Researcher: The target is a CARD domain-containing protein from Cyanophyceae, possibly just one domain of it. What is the site like?

Modeller: It is mostly helical, with some loop residues, and mixes charged side chains, many of them arginines, with nonpolar ones. Every structure and binding outcome here is computed rather than measured.

Researcher: The target sequence is: MKIERPDEQELTPEEQRELEKLRAIIEQAIADGIITKGERDRISSAMRSDGKVTRQELELVRTLITEKINAGELTTDYS

The starting binder, an antibody Fv, is: VH: QVQLVQSGAEVKKPGASVKVSCKASGYTLISPVVHWVRQAPGQGLEWMGYIDLRNGVTKYNEKFKGKATMTSDTSASTAYMELSSLRSDDTAVYYCARAEQMEFAFAYWGQGTTVTVSS VL: DIVMTQSPSTLSASVGDRVTITCKASQSVYTLVAWYQQKPGKAPKLLISDDNRLQSGVPSRFSGSGSGTEFTLTISSLQPDDFATYFCQQFYELPYTFGQGTKLEIK

Backbone model:
Amino acid sequence: MKIERPDEQELTPEEQRELEKLRAIIEQAIADGIITKGERDRISSAMRSDGKVTRQELELVRTLITEKINAGELTTDYS
Amino acid sequence: QVQLVQSGAEVKKPGASVKVSCKASGYTLISPVVHWVRQAPGQGLEWMGYIDLRNGVTKYNEKFKGKATMTSDTSASTAYMELSSLRSDDTAVYYCARAEQMEFAFAYWGQGTTVTVSS
Amino acid sequence: DIVMTQSPSTLSASVGDRVTITCKASQSVYTLVAWYQQKPGKAPKLLISDDNRLQSGVPSRFSGSGSGTEFTLTISSLQPDDFATYFCQQFYELPYTFGQGTKLEIK
Repeated sequence: MKIERPDEQELTPEEQRELEKLRAIIEQAIADGIITKGERDRISSAMRSDGKVTRQELELVRTLITEKINAGELTTDYS
Repeated sequence: QVQLVQSGAEVKKPGASVKVSCKASGYTLISPVVHWVRQAPGQGLEWMGYIDLRNGVTKYNEKFKGKATMTSDTSASTAYMELSSLRSDDTAVYYCARAEQMEFAFAYWGQGTTVTVSS
Repeated sequence: DIVMTQSPSTLSASVGDRVTITCKASQSVYTLVAWYQQKPGKAPKLLISDDNRLQSGVPSRFSGSGSGTEFTLTISSLQPDDFATYFCQQFYELPYTFGQGTKLEIK
């Protein structure tokens, strides 16, 4: 890895649990190649719990959802 | 393209109230959360709070509790902010702002609503 | 509340200069800082979200760096369109807070 951030900190146990919960929600939501409004809403709610957000949550959503929509690998359902 | 359109400028006397609106138009992978940001003349930006258009849930910056009341009309995709008991130091530009869906930095801003409070 | 402190408050520079604006957070906000540009009479415009994630349509001469408590916005070769006020903002924790702004003026 070319870049290491000395002050970047491991997630707390609670933050790690929230990240794994978010991953599970995302993976279930995208399993059939379609992500619905209800699924996007659930993901948004999971990201903002406790009034904080982590870099790891943002990267997860960008990698598993945003980039795949842009690549045509995941279809958005607006219903 | 997403546009946030705010209601027009207001001139008010001390003690009055004002209600500012913010409506999204255009395509819509935009966060359902509408944030309000204040900028007093010649000053910086202050986050006032948000309202989630999906469910009406609000969160206020403690500084503005009791001054600002945020409401929404989900069917019209419109957020409102009412400022009560106006004083001269409430004179400012009030912006609405929104992130992209599942993001938190403010990618979309309304044009701002100038509220002037003068005796 | 997390205090964001920008320096300098005003910066005079010439077209072609490399410009750096600094923002300090009163506690770690990791990489969760955004940078905005604001021209007189206009709404702020998002330039960079967290770390160095450049917004669509923003020229590549803009870059961000930093983590923890110290952050910089750099303009590698200043252009006439870049004279504006710049704000940093943390979005790690509510209440969200902005730096006080840096006014970039033409020399």

Modeller: Numbering is sequential along each chain, without an antibody scheme. Binder residues are marked heavy or light, and all others are the target's. Each design is made from the running best and compared with it.

Researcher: What does light E93P do in CDR-L3?

Modeller: It is predicted to bind far worse. Light Glu93 rests against Lys52 and forms a salt bridge with it, whereas the proline design cannot be placed reliably. Proline removes the charge and may also distort the loop.

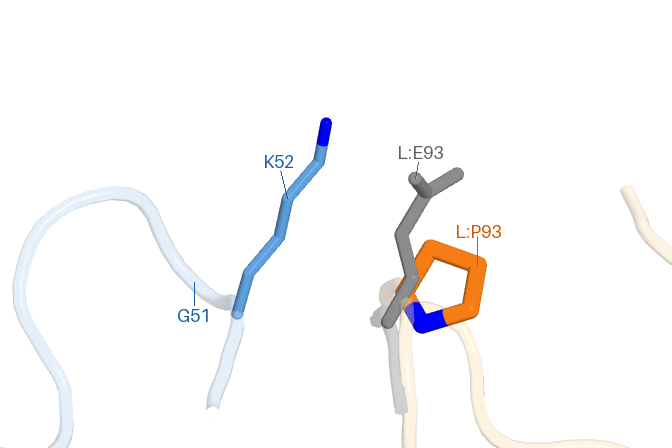
Light E93P is overlaid on the earlier pose near Gly51 and Lys52, with the old side chain gray, the new one orange and target residues blue. Dashes in these pictures mark polar contacts in a single prediction; the discussion ignores those that don't recur across predictions.

Researcher: And heavy F104R, in CDR-H3?

Modeller: Predicted binding is far worse. Heavy Phe104 nestles among Met47, Arg48, Val53 and Leu58, and no dependable pose emerges with arginine. A positive charge probably suits neither this largely nonpolar patch nor Arg48.

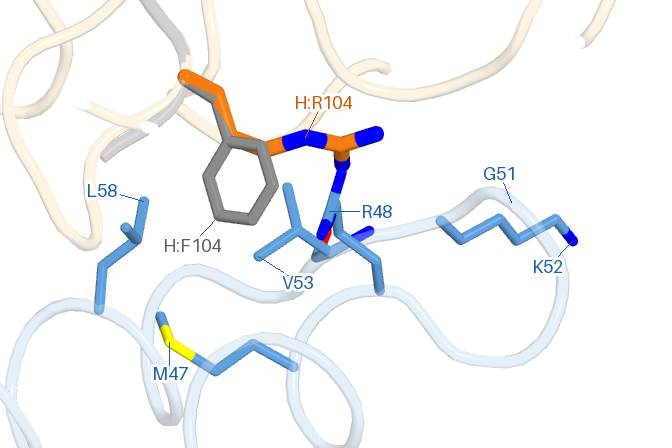
Heavy F104R is overlaid on the earlier pose among Met47, Arg48, Val53 and Leu58.

Researcher: How does light D51S fare in CDR-L2?

Modeller: It is predicted to bind worse. Light Asp51 makes salt bridges with Arg5 and Arg55. The new pose is uncertain, but neutral serine cannot supply that charge pairing, which may explain the loss.

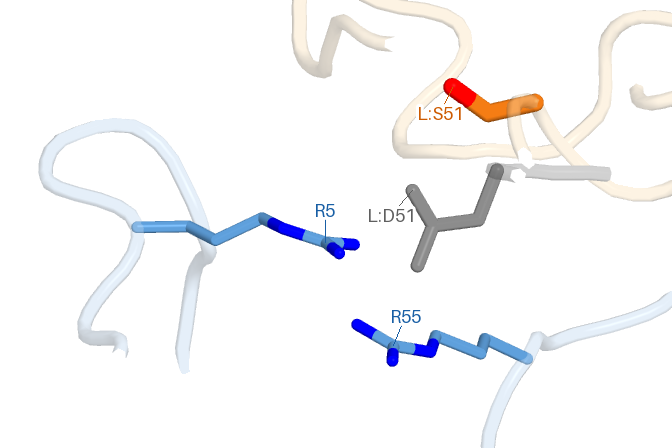
Light D51S is overlaid on the earlier pose beside Arg5 and Arg55.

Researcher: What about heavy D52N + heavy F104P + light R53K?

Modeller: Together they are predicted to bind far worse. Beforehand, heavy Asp52 in CDR-H2 has no lasting target contact, light Arg53 in CDR-L2 lies against the like-charged Arg62, and heavy Phe104 fills its patch. Afterwards the placement is unreliable. Losing the aromatic ring is a plausible cause, but the substitutions are not separated.

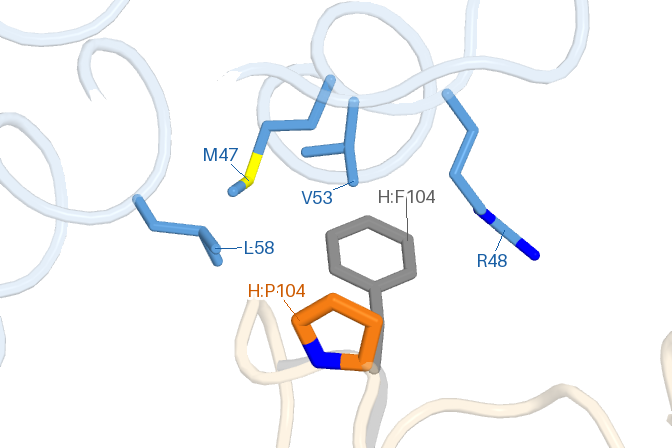
Heavy F104P is overlaid on the earlier pose among Met47, Arg48, Val53 and Leu58.

Researcher: What happens with light L32I, in CDR-L1?

Modeller: The design is predicted to bind far worse. Light Leu32 sits against Val53 and Thr54, while isoleucine yields no trustworthy pose. The two are the same size, so branching nearer the backbone may spoil the fit.

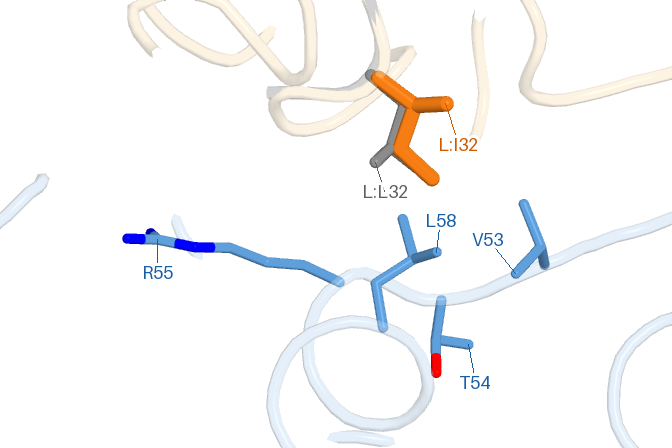
Light L32I is overlaid on the earlier pose near Val53, Thr54, Arg55 and Leu58.

Researcher: And heavy D52R?

Modeller: It is predicted to bind far worse. Heavy Asp52 has no persistent target partner and the new pose is uncertain, so contacts do not explain this. A long, positive side chain might be unwelcome near Arg48.

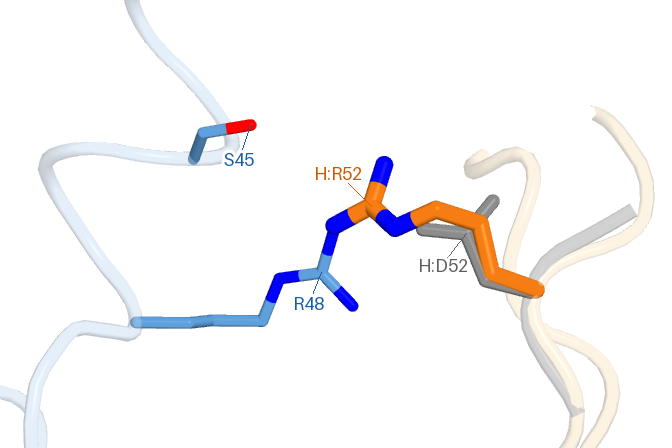
Heavy D52R is overlaid on the earlier pose near Ser45 and Arg48.

Researcher: What comes of light Y92L, in CDR-L3?

Modeller: Binding is predicted to be far worse. Light Tyr92 makes a backbone-to-backbone hydrogen bond with Val53, and the leucine design has no clear placement. Leucine has the same backbone groups, so the ring perhaps helps hold them in position.

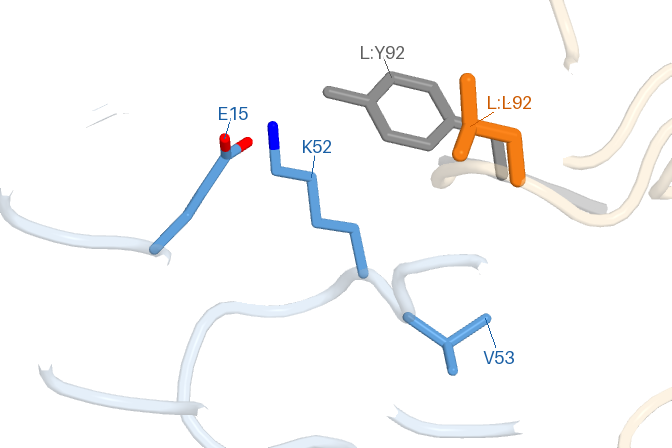
Light Y92L is shown with Glu15, Lys52 and Val53.

Researcher: How about heavy Q101E, in CDR-H3?

Modeller: It is predicted to bind better and becomes the running best. Heavy Gln101 leans on Arg40 and hydrogen-bonds to it. Glutamate, similar in shape, keeps the packing and forms a salt bridge, which apparently outweighs having the negative Asp41 nearby.

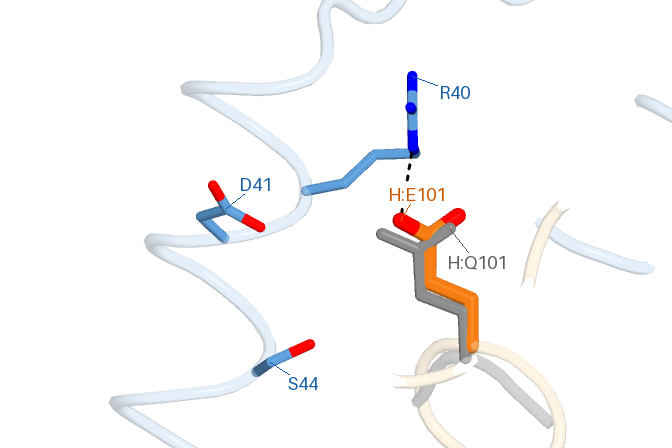
Heavy Q101E is shown with Arg40, Asp41 and Ser44.

Researcher: And light L94I, in CDR-L3?

Modeller: This design is predicted to bind worse. Isoleucine keeps the backbone hydrogen bond from light Leu94 to Gly51 and adds packing there. Heavy Arg54 gains a hydrogen bond to Ser45, and light Asp50 is no longer near the like-charged Glu59. These changes look helpful and leave the result unexplained.

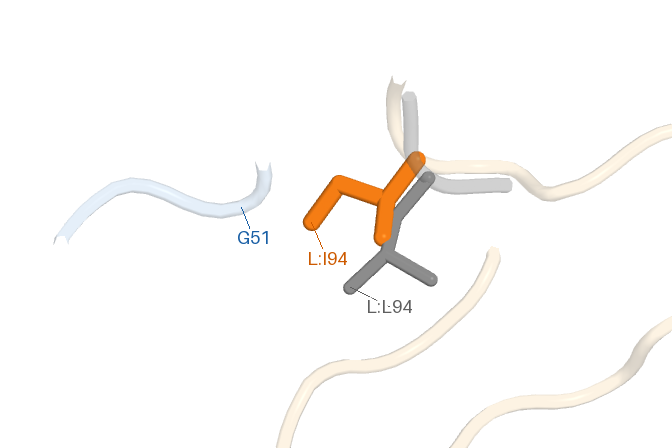
Light L94I is shown beside Gly51.

Researcher: What does heavy M102V do in CDR-H3?

Modeller: It is predicted to bind worse. Heavy Met102 reaches Ile43, Val61 and Ile65, whereas valine touches Ser44 and Val61. The shorter side chain probably underfills this hydrophobic surface, and new contacts with Arg48 from heavy Ser31, heavy Val33 and heavy Glu103 do not appear to compensate.

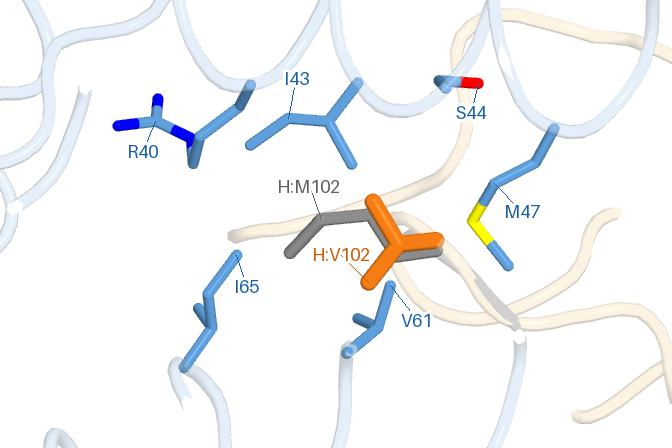
Heavy M102V is shown with Ile43, Ser44, Val61 and Ile65.

Researcher: What about light Y92V?

Modeller: Far worse binding is predicted. In the running best, light Tyr92 lies against Lys52 as well as bonding to the Val53 backbone. Valine, like leucine, leaves the pose unresolved, suggesting that a smaller aliphatic group cannot replace the tyrosine ring.

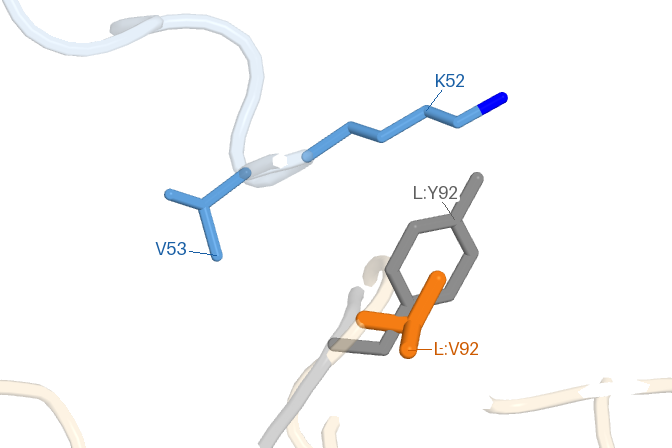
Light Y92V is shown with Lys52 and Val53.

Researcher: And heavy F104L?

Modeller: It is predicted to bind far worse. The ring's packing against Met47, Arg48, Val53 and Leu58 gives way to an uncertain pose. Leucine is also hydrophobic, so the patch seems to need the size or flat face of phenylalanine.

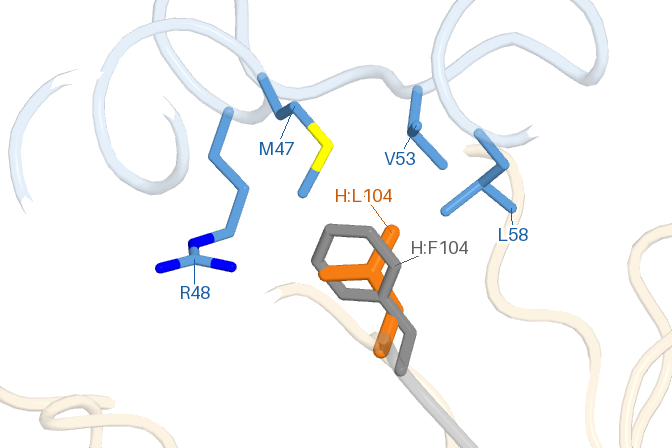
Heavy F104L is shown among Met47, Arg48, Val53 and Leu58.

Researcher: How does light Y30T + light T31Y + light D51E fare, across CDR-L1 and CDR-L2?

Modeller: The combination is predicted to bind worse. Light Thr30 loses the tyrosine's hydrogen bond and packing with Gln9. Light Tyr31 keeps the threonine's contact with Arg55 and adds Pro6 and Asp7. Light Glu51 forms a salt bridge with Arg55, where the aspartate has no stable partner in the running best.

Elsewhere, light Tyr92 and light Leu94 lose their backbone bonds to Val53 and Gly51, and heavy Arg54 stops packing against Asp41. Those losses may outweigh the gains, though no single substitution can be blamed.

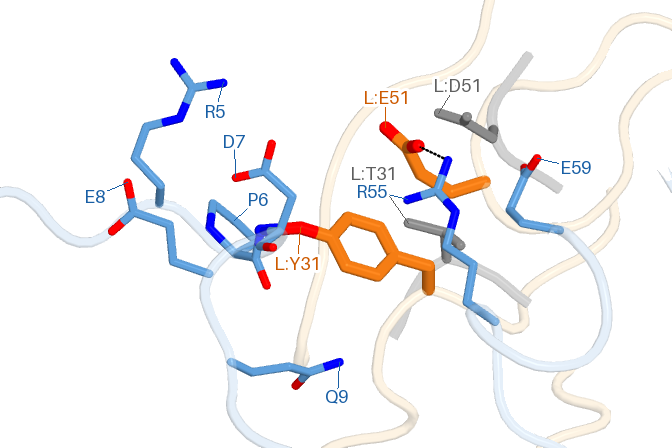
Light T31Y + light D51E is shown with Arg5, Pro6, Asp7 and Arg55.

Researcher: What happens with heavy A105Q, in CDR-H3?

Modeller: It is predicted to bind far better, and joins heavy Q101E in the running best. Heavy Ala105 has no consistent contact, and glutamine only grazes Arg62. Heavy Met102 gains packing with Met47 and light Leu94 with Gly51, while light Tyr30 loses its hydrogen bond to Gln9. The direct contact hardly explains so large a gain; the longer polar side chain may help settle the neighbouring loops.

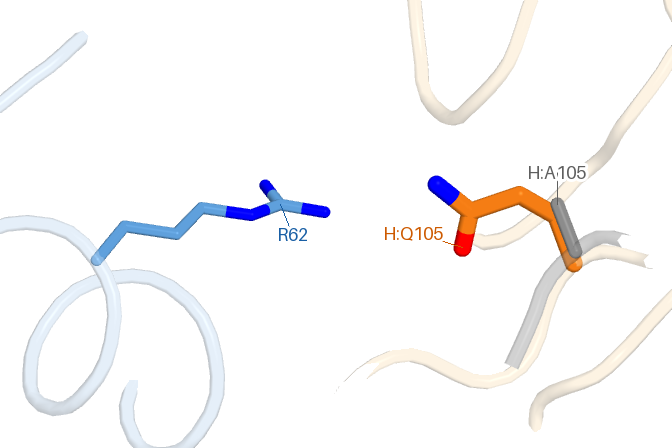
Heavy A105Q is shown beside Arg62.

Researcher: And light Y30R?

Modeller: That is predicted to bind far worse. The packing of light Tyr30 against Gln9 is exchanged for a salt bridge with Glu15. Heavy Met102 gains Arg40, but heavy Leu29 leaves Tyr78 and heavy Arg54 loses its hydrogen bond to the Asp41 backbone. The new charge pair may come at the expense of fit elsewhere.

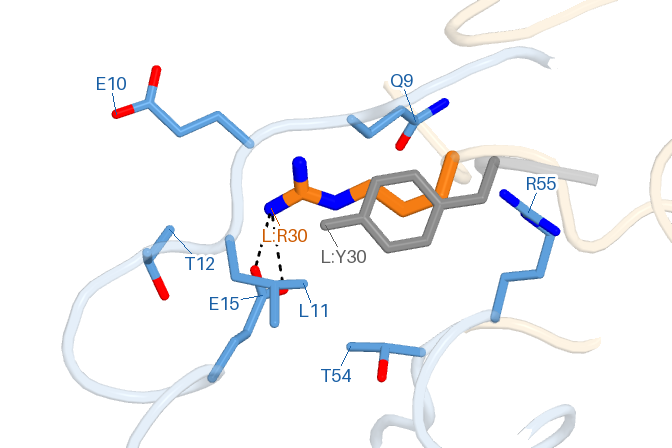
Light Y30R is shown with target residues including Gln9 and Glu15.

Researcher: What does heavy F104N do?

Modeller: Predicted binding is far worse. No reliable arrangement replaces the ring's contacts with Met47, Arg48, Val53 and Leu58. Asparagine is probably too small and polar to cover that surface.

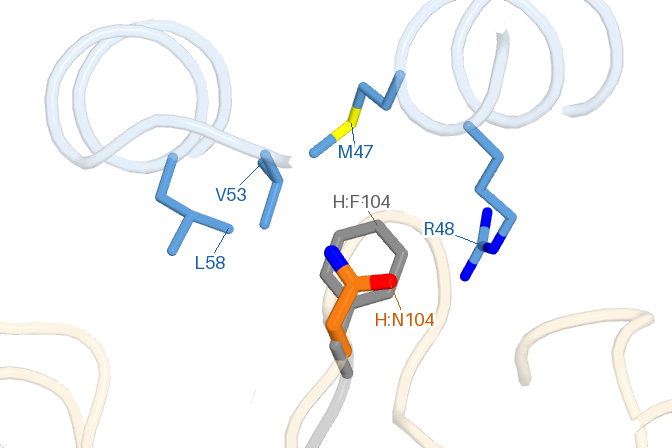
Heavy F104N is shown among Met47, Arg48, Val53 and Leu58.

Researcher: How about heavy R54N + light Y30H + light R53E?

Modeller: This design is predicted to bind better, and all three substitutions enter the running best. In CDR-H2, heavy Arg54 meets Asp41 through packing, a salt bridge and a bond to its backbone. Asparagine gives up the charge pair but hydrogen-bonds to Asp41 and rests against both it and Lys37. Light His30 loses the Gln9 contact. Light Glu53 has no regular partner, but the arginine that sat against Arg62 is gone, plausibly easing repulsion.

Heavy Pro32 and heavy Met102 also pick up Arg40, and heavy Val33 picks up Arg48. Heavy Met102 leaves Met47, and heavy Glu101 is no longer close to Asp41. The credit cannot be divided among the substitutions.

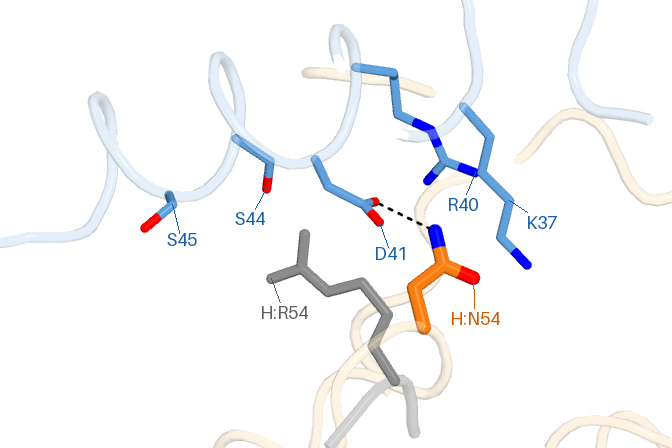
Heavy R54N is shown with Lys37, Arg40 and Asp41.

Researcher: And heavy F104I?

Modeller: It is predicted to bind far worse. Isoleucine only brushes Met47, Arg48, Val53 and Leu58, where phenylalanine packs, and the pose shifts. Heavy Asn54 trades packing with Lys37 for a hydrogen bond, heavy Glu103 gains a backbone hydrogen bond to Arg48, and heavy Pro32 loses Arg40. The added polar bonds seem unable to make up for an underfilled patch.

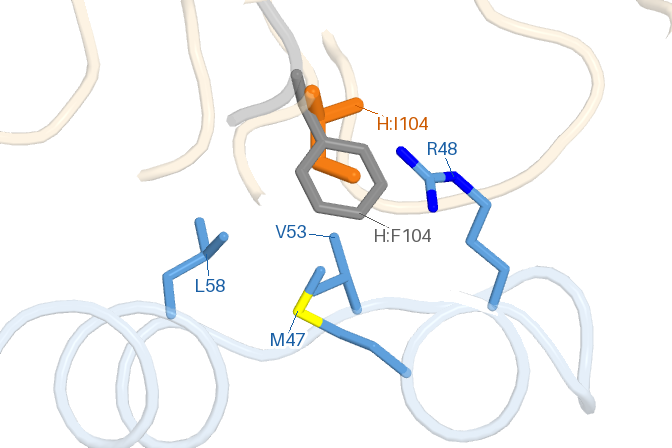
Heavy F104I is shown among Met47, Arg48, Val53 and Leu58.

Researcher: Which design is best overall?

Modeller: The one carrying heavy R54N + heavy Q101E + heavy A105Q + light Y30H + light R53E. It is predicted to bind far better than the start, with a confidently modelled interface.

Its sequence is: VH: QVQLVQSGAEVKKPGASVKVSCKASGYTLISPVVHWVRQAPGQGLEWMGYIDLNNGVTKYNEKFKGKATMTSDTSASTAYMELSSLRSDDTAVYYCARAEEMEFQFAYWGQGTTVTVSS VL: DIVMTQSPSTLSASVGDRVTITCKASQSVHTLVAWYQQKPGKAPKLLISDDNELQSGVPSRFSGSGSGTEFTLTISSLQPDDFATYFCQQFYELPYTFGQGTKLEIK

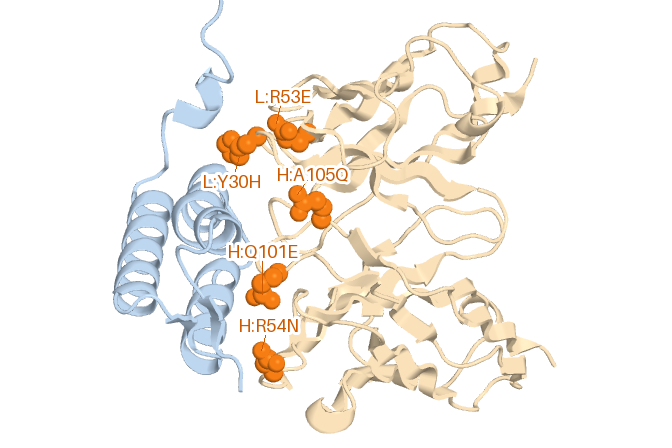
The final complex is shown with the target pale blue, the binder pale orange and side chains that differ from the start as orange spheres.

Researcher: So what does this target want from a binder?

Modeller: The predictions favor a nonpolar core from CDR-H3, with aromatic heavy Phe104 against Met47, Arg48, Val53 and Leu58, and long heavy Met102 reaching Ile43, Val61 and Ile65. Glutamine is preferred to alanine at heavy position 105. Along the target loop from Gly51 to Thr54, they favor light Leu32, light Tyr92 and light Leu94, with the backbone hydrogen bonds intact.

Around that core, they favor acidic side chains facing basic ones: heavy Glu101 with Arg40, heavy Glu103 and light Asp50 with Arg62, light Asp51 with Arg5, and light Glu93 with Lys52. Heavy Asn54, light His30 and light Glu53 are supported only as a set.

They disfavor replacing the rings of heavy Phe104 or light Tyr92, shortening heavy Met102, swapping either of those light-chain leucines for isoleucine, and putting proline at light position 93. Arginine also fares poorly in the predictions at heavy positions 52 and 104, and at light position 30 even though it finds a salt bridge there.